A minibinder against a flavodoxin domain-containing protein

The starting design was an 85-residue minibinder that laid its second and third helices against a largely helical face of the target, a flavodoxin domain-containing protein. All structures and outcomes here were computed, and none was measured in the lab.

Target sequence: MKLWIIYKEGLGFSKLIAEMLQDRLDDYIDVSVGNAKKIDPSFLVEEKFDYLFIGDNINKTIPSVEIQNWLLRFGEISKKKNLIIKAISSYYITLADNQVETSWIEFLQDKVNAEIIYPPILCLKFNLAELVLEDGALELVKEYTNDFIDFLINDVKKKAKNKKLEL

Starting design: MKLSKKNEEAVEEQKESLKKLGKISELRVEFIFDTFRESVETGIAKSLEDGLKKLERRLKRAAKDPSENVAKSIETAVERIREAS

Predicted starting complex, target first:
Amino acid sequence: MKLWIIYKEGLGFSKLIAEMLQDRLDDYIDVSVGNAKKIDPSFLVEEKFDYLFIGDNINKTIPSVEIQNWLLRFGEISKKKNLIIKAISSYYITLADNQVETSWIEFLQDKVNAEIIYPPILCLKFNLAELVLEDGALELVKEYTNDFIDFLINDVKKKAKNKKLEL
Amino acid sequence: MKLSKKNEEAVEEQKESLKKLGKISELRVEFIFDTFRESVETGIAKSLEDGLKKLERRLKRAAKDPSENVAKSIETAVERIREAS
């Protein structure tokens, strides 16, 4: 099974979060990490992969223009190639106390051909005055990653059971 | 399995040494070592040596400077943990 993490550079921590996710998840699944500016959606659609993580910088209820455009292109190409990924999730770094989940989930459902939108979305706050993530960010990443690992393990068990039943 | 007291002391010493090296984010050093310890203790790593190989790989990936000197410093740190076991 294969996971891609695609992130947008922004507040200086987006790559770090993607790599921290990779550092823990790669015990359970094959993980690749890419910058949205450097990884074209067509490349990913030609890769055989199962799960997508999107990292963004969101200050309001909508994703950045760069990530919107990336996902629109990904959705168009994947639909033409009949690629349906198993799940998509996201994280975002924000300056504000955002209520993002509804509009972001609706955007993903509309634009991405996935079986599951994995909630919750990982929200990390950036402290502009100190130029760091707010206290507790490491713990949030760890807790979120553990929950996502449990999701992956359950998906693997479900698939193994389904294959056994088909025999 | 649980890490021995000698292993835990070596892990802590080398973690602090790698933070002082200044080539890897301190936040990421903490996360990588937490992942290593958990992976060995829960049996996700198949052996201590498997856990140490992953620890070394992740530390090298995290380094801002891919120079041979930085790679050797990471290798030395991991070897000191291995020797404590």

On the binder's second helix, Leu27 and Phe31 covered target Met20 and Leu138, Arg28 paired with target Glu19 and Asp23, and Thr35 and Glu38 met target Arg24. From the third helix, Lys54, Arg57, Arg58 and Arg61 faced the target's acidic row of Asp23, Asp26 and Asp27. Each round made substitutions in the baseline, meaning the best binder up to that point.

The predicted interface after Ser25Asn/Ile44Lys was more stable than the starting one. In the binder's loops, Asn25 settled against target Leu16, which serine had only grazed, while Lys44 gave up isoleucine's packing on target Asp27 and Tyr28. Better coverage of the leucine or extra positive charge near the acidic row could explain the gain. This became the baseline, with binder Leu27 now resting on target Leu16.

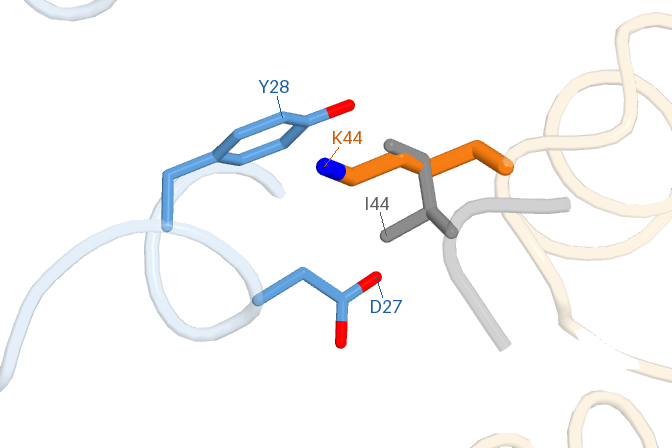
Ile44Lys beside target Asp27 and Tyr28, with the old side chain gray, the new one orange and target residues blue. In every panel, a dashed line is a polar contact in that particular model; only those that persist from model to model count as bonds in the text.

Asn25Tyr/Leu27His came out probably far looser than the baseline in the prediction. Both original residues lay against target Leu16, and the variant could not be placed reliably. A bulky loop residue or a polar histidine at a hydrophobic patch might each be responsible.

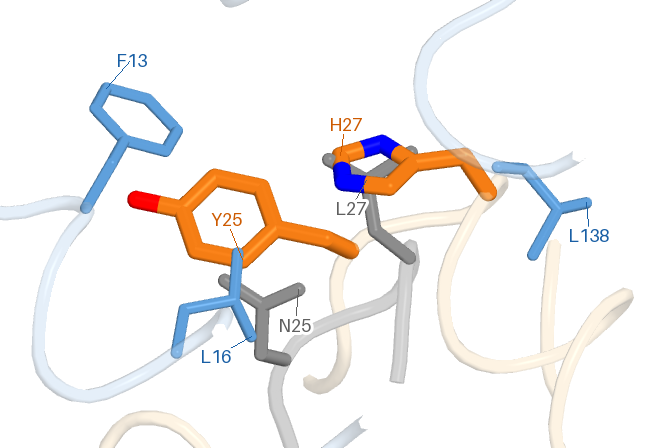
Asn25Tyr/Leu27His with target Phe13, Leu16 and Leu138.

According to the prediction, the Leu27Met/Lys54Arg variant bound about as well as the baseline. Methionine shifted the contact from target Leu16 to Met20, Leu133 and Leu138, while arginine kept lysine's salt bridge to target Asp27. Both preserved the chemistry of their positions, which may explain the even result. Neither was carried forward from this round.

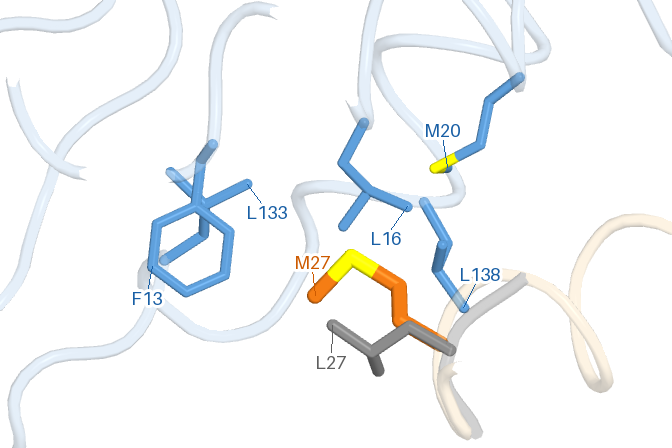
Leu27Met among target Leu16, Met20, Leu133 and Leu138.

Introducing Leu27Asp/Phe31Ala gave much looser predicted binding. Binder Phe31 had spanned target Met20, Arg24, Leu138, Val141 and Lys142, and no dependable arrangement emerged for the variant. Alanine cannot fill that space, and aspartate in place of leucine would be costly to strip of water beside target Leu16.

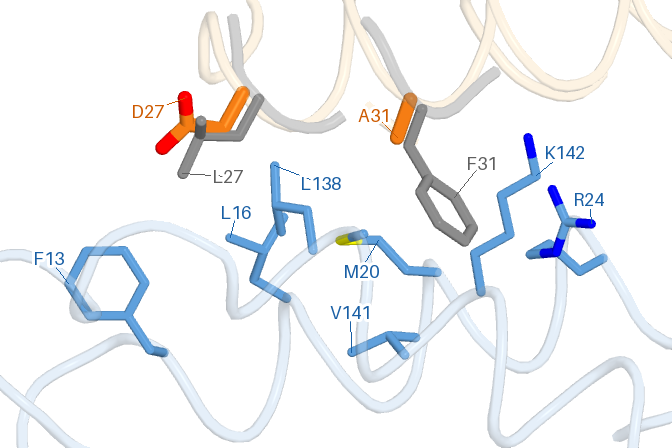
Leu27Asp/Phe31Ala with target Leu16, Met20, Arg24 and Leu138.

The modelled interface after Arg28Gln/Lys54Arg was less stable. Gln28 still touched target Leu16 and hydrogen-bonded to target Glu19, but the salt bridges to Glu19 and Asp23 were gone. Since Arg54 again held target Asp27, the lost charge at position 28 seemed the likelier cause.

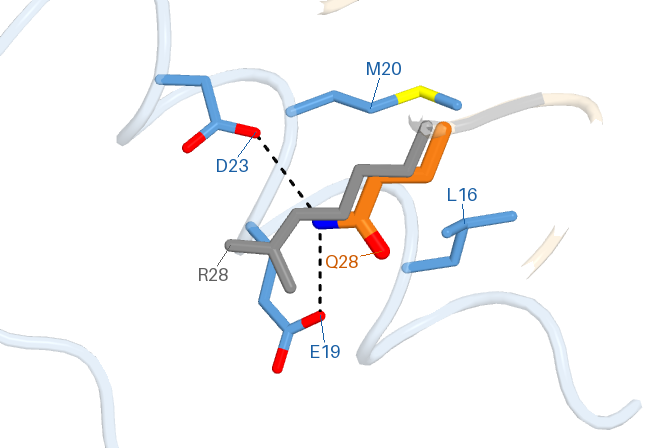
Arg28Gln facing target Leu16, Glu19, Met20 and Asp23.

Asn25Phe/Arg28Gln was computed to be far looser than the baseline. Glutamine again traded two salt bridges for a hydrogen bond, and Phe25 found no lasting contact to replace asparagine's with target Leu16. Binder Leu27, Ile32 and Thr35 also lost interactions with target Leu16, Asp23 and Arg24, respectively, suggesting a disturbance along the second helix.

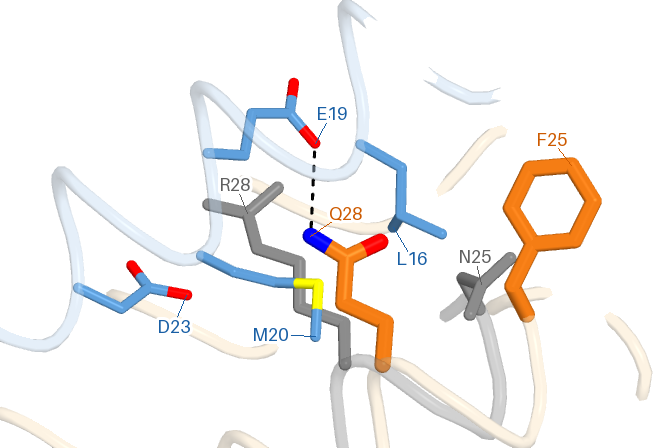
Asn25Phe/Arg28Gln with target Leu16, Glu19, Met20 and Asp23.

The Arg28Glu/Ile32Leu variant was predicted to bind far worse than the baseline. Its placement was uncertain, but glutamate would put negative charge where arginine had paired with target Glu19 and Asp23. Repulsion was the natural inference, although reshaping binder residue 32, which had leaned on that same aspartate, may have contributed.

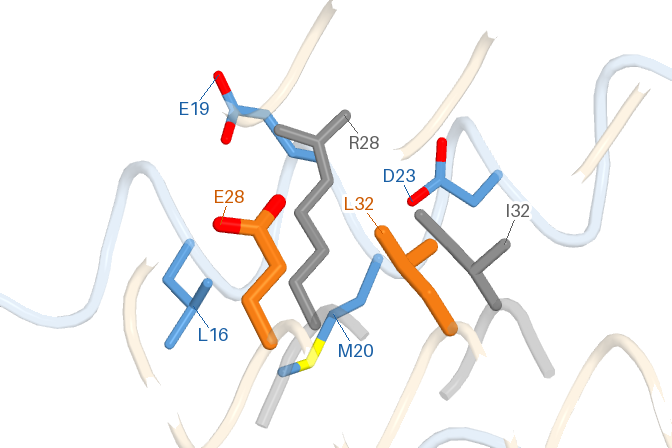
Arg28Glu/Ile32Leu near target Glu19 and Asp23.

With Phe31Gln/Arg61Leu, expected binding fell sharply. No trustworthy pose remained to inspect. Glutamine would bring a polar amide to the patch around target Met20 and Leu138, while leucine could not replace arginine's salt bridges to target Asp23 and Asp26, so both parts of the interface may have suffered.

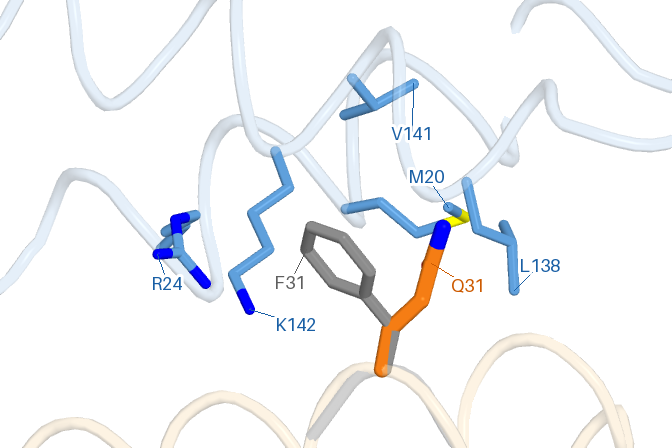
Phe31Gln overlaid on the baseline pose, with target Met20, Arg24, Leu138, Val141 and Lys142.

The computed interface after Lys54Tyr/Lys64Tyr was less stable. Tyr54 only brushed target Asp27, where lysine had made a salt bridge, and binder position 64 had no persistent contact before or after. The lost bridge was a plausible cause, though removing two positive charges could also have weakened longer-range attraction.

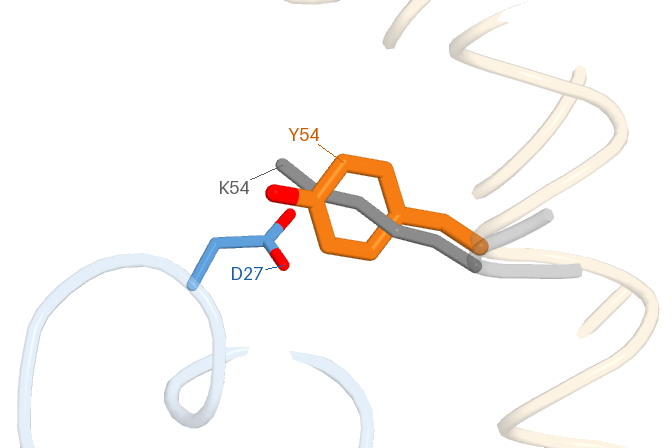
Lys54Tyr beside target Asp27.

Leu27Thr/Arg28Ala was predicted to be much looser than the baseline. The variant had no well-defined position on the target. Both side chains became shorter, presumably uncovering target Leu16, and alanine offered nothing to target Glu19 and Asp23.

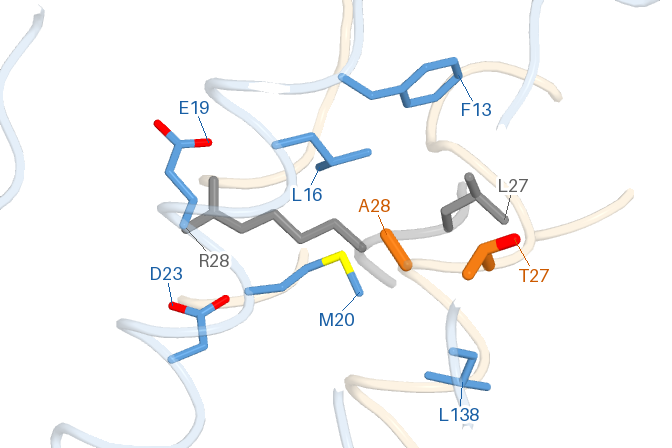
Leu27Thr/Arg28Ala with target Leu16, Glu19, Asp23 and Leu138.

In the prediction, the Thr35Ser/Lys54Ile variant bound worse than the baseline. Serine kept the hydrogen bond to target Arg24 but, lacking threonine's methyl group, no longer packed against it. Isoleucine lost the salt bridge to target Asp27 and scarcely reached it. Either loss could have mattered.

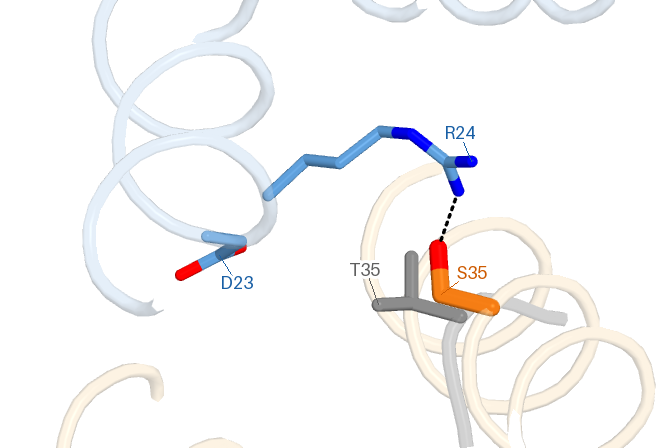
Thr35Ser beside target Asp23 and Arg24.

Introducing Asn25Ile/Arg58Tyr greatly weakened modelled binding. Ile25 stayed against target Leu16. Binder Arg58 had hydrogen-bonded to the backbone of target Asp23 and formed salt bridges with target Asp26 and Asp27, whereas tyrosine only lay against Asp26 and hydrogen-bonded to Asp27. Binder Arg57 lost its bridge to target Asp26 as well, suggesting that neutral contacts were a poor exchange for charge pairing here.

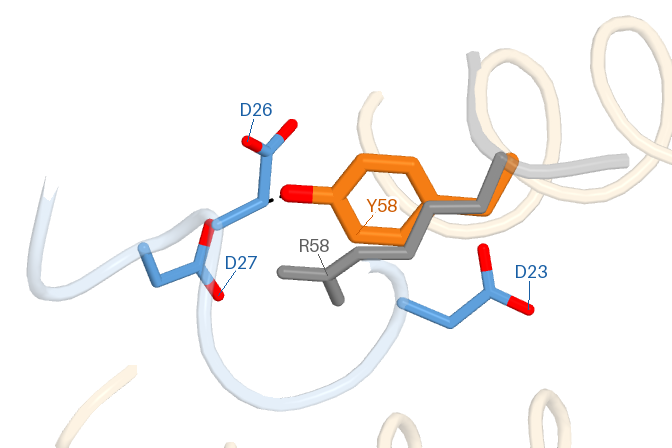
Arg58Tyr facing target Asp23, Asp26 and Asp27.

The predicted interface after Thr35Tyr/Arg61Gln was far less stable. With no reliable pose, the reasons remained conjecture. Tyrosine may have been too large for threonine's place against target Arg24, and glutamine lacked the charge that had engaged target Asp23 and Asp26.

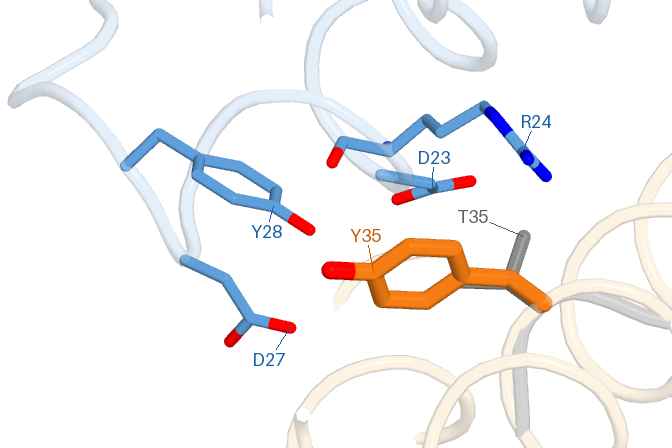
Thr35Tyr overlaid on the baseline pose, with target Asp23, Arg24, Asp27 and Tyr28.

Thr35Gln/Lys44Tyr came out far looser than the baseline in the calculation. Yet Gln35 kept the interactions with target Arg24 and added a hydrogen bond to target Asp27. Tyr44 packed against target Asp27 and Tyr28 and bonded to the aspartate's backbone, where lysine had made little contact. Binder Lys54 lost its packing on that aspartate, but the contacts did not explain so large a drop.

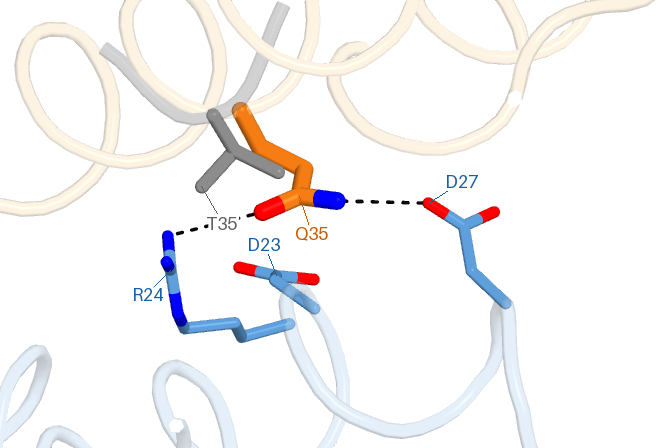
Thr35Gln with target Asp23, Arg24 and Asp27.

According to the prediction, the Arg28Met/Arg58Phe variant bound far worse than the baseline. The two arginines had together paired with target Glu19, Asp23, Asp26 and Asp27. Hydrophobic replacements cannot make those salt bridges, which may be why no convincing complex emerged.

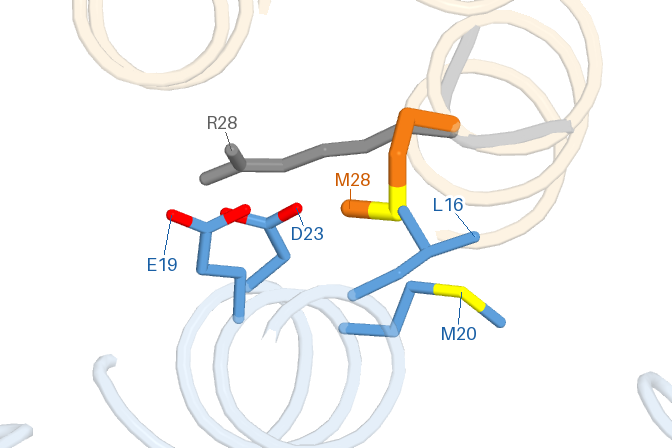
Arg28Met overlaid on the baseline pose, with target Leu16, Glu19, Met20 and Asp23.

With Leu27Met/Ile32Val, expected binding was looser. Methionine reached target Leu133 and Leu138 in place of Leu16, and binder Asp34 gained a salt bridge to target Lys142. Valine, one carbon smaller than isoleucine, nearly lost touch with target Asp23, which may have outweighed the new contacts.

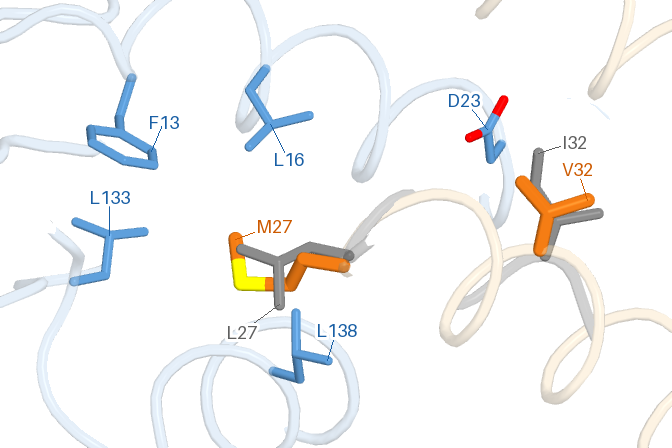
Leu27Met/Ile32Val with target Leu16, Asp23, Leu133 and Leu138.

The modelled interface after Leu27Met/Phe31Leu was far more stable. Met27 lay against target Met20, Ala137 and Leu138 instead of Leu16, while Leu31 kept all of phenylalanine's partners except target Val141. Elsewhere, binder Arg28 gained packing on target Met20, binder Asp34 a salt bridge to target Lys142, and binder Lys44 packing on target Asp27. Methionine had brought no gain in its earlier pairings, so the smaller residue at 31 may have let the helix seat better, but Phe31Leu was never tried alone. Both substitutions were kept.

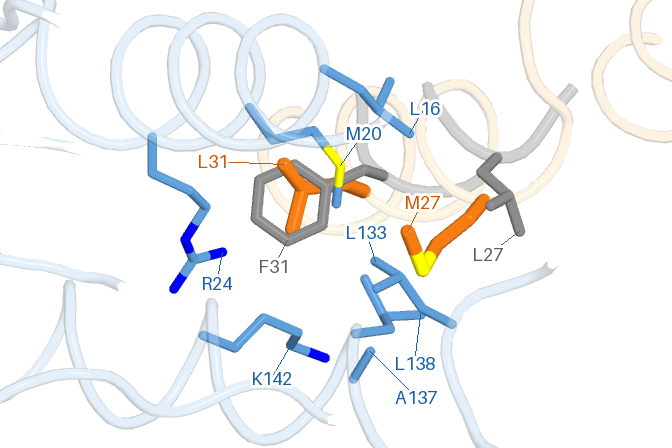
Leu27Met/Phe31Leu among target Met20, Arg24, Ala137, Leu138 and Lys142.

The best design overall therefore carried Ser25Asn/Leu27Met/Phe31Leu/Ile44Lys. Its interface was modelled with confidence, and it was predicted to bind far better than the starting design.

Final design: MKLSKKNEEAVEEQKESLKKLGKINEMRVELIFDTFRESVETGKAKSLEDGLKKLERRLKRAAKDPSENVAKSIETAVERIREAS

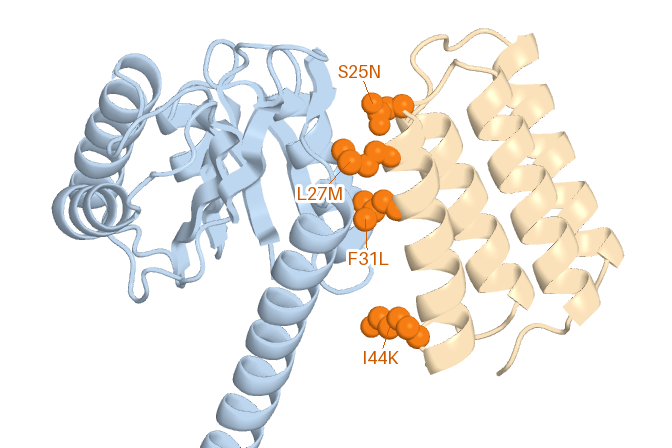
The final complex, with the target pale blue, the binder pale orange and the side chains that differ from the start as orange spheres.

Against this target, the predictions favored a fitted hydrophobic contact next to an array of positive charges. The patch around target Met20 and Leu138 was best served by methionine at binder position 27 together with leucine at 31. Target Glu19, Asp23, Asp26 and Asp27 were matched by binder arginines at 28, 58 and 61, supported by Arg57, which was never varied, and by lysine or possibly arginine at 54. Around these, the preferred binder kept Ile32 against target Asp23 and Thr35 against target Arg24, with Asn25 and Lys44 in the loops and Asp34 and Glu38 pairing with the target's basic residues.

Because substitutions came in pairs, the cautions for single positions remained inferences. The predictions disfavored variants with polar or very small residues at 27 and 31, aromatic residues at 25, replacements for Ile32 or Thr35, or any loss of positive charge at 28, 44, 54, 58 or 61, even when new neutral contacts appeared in return.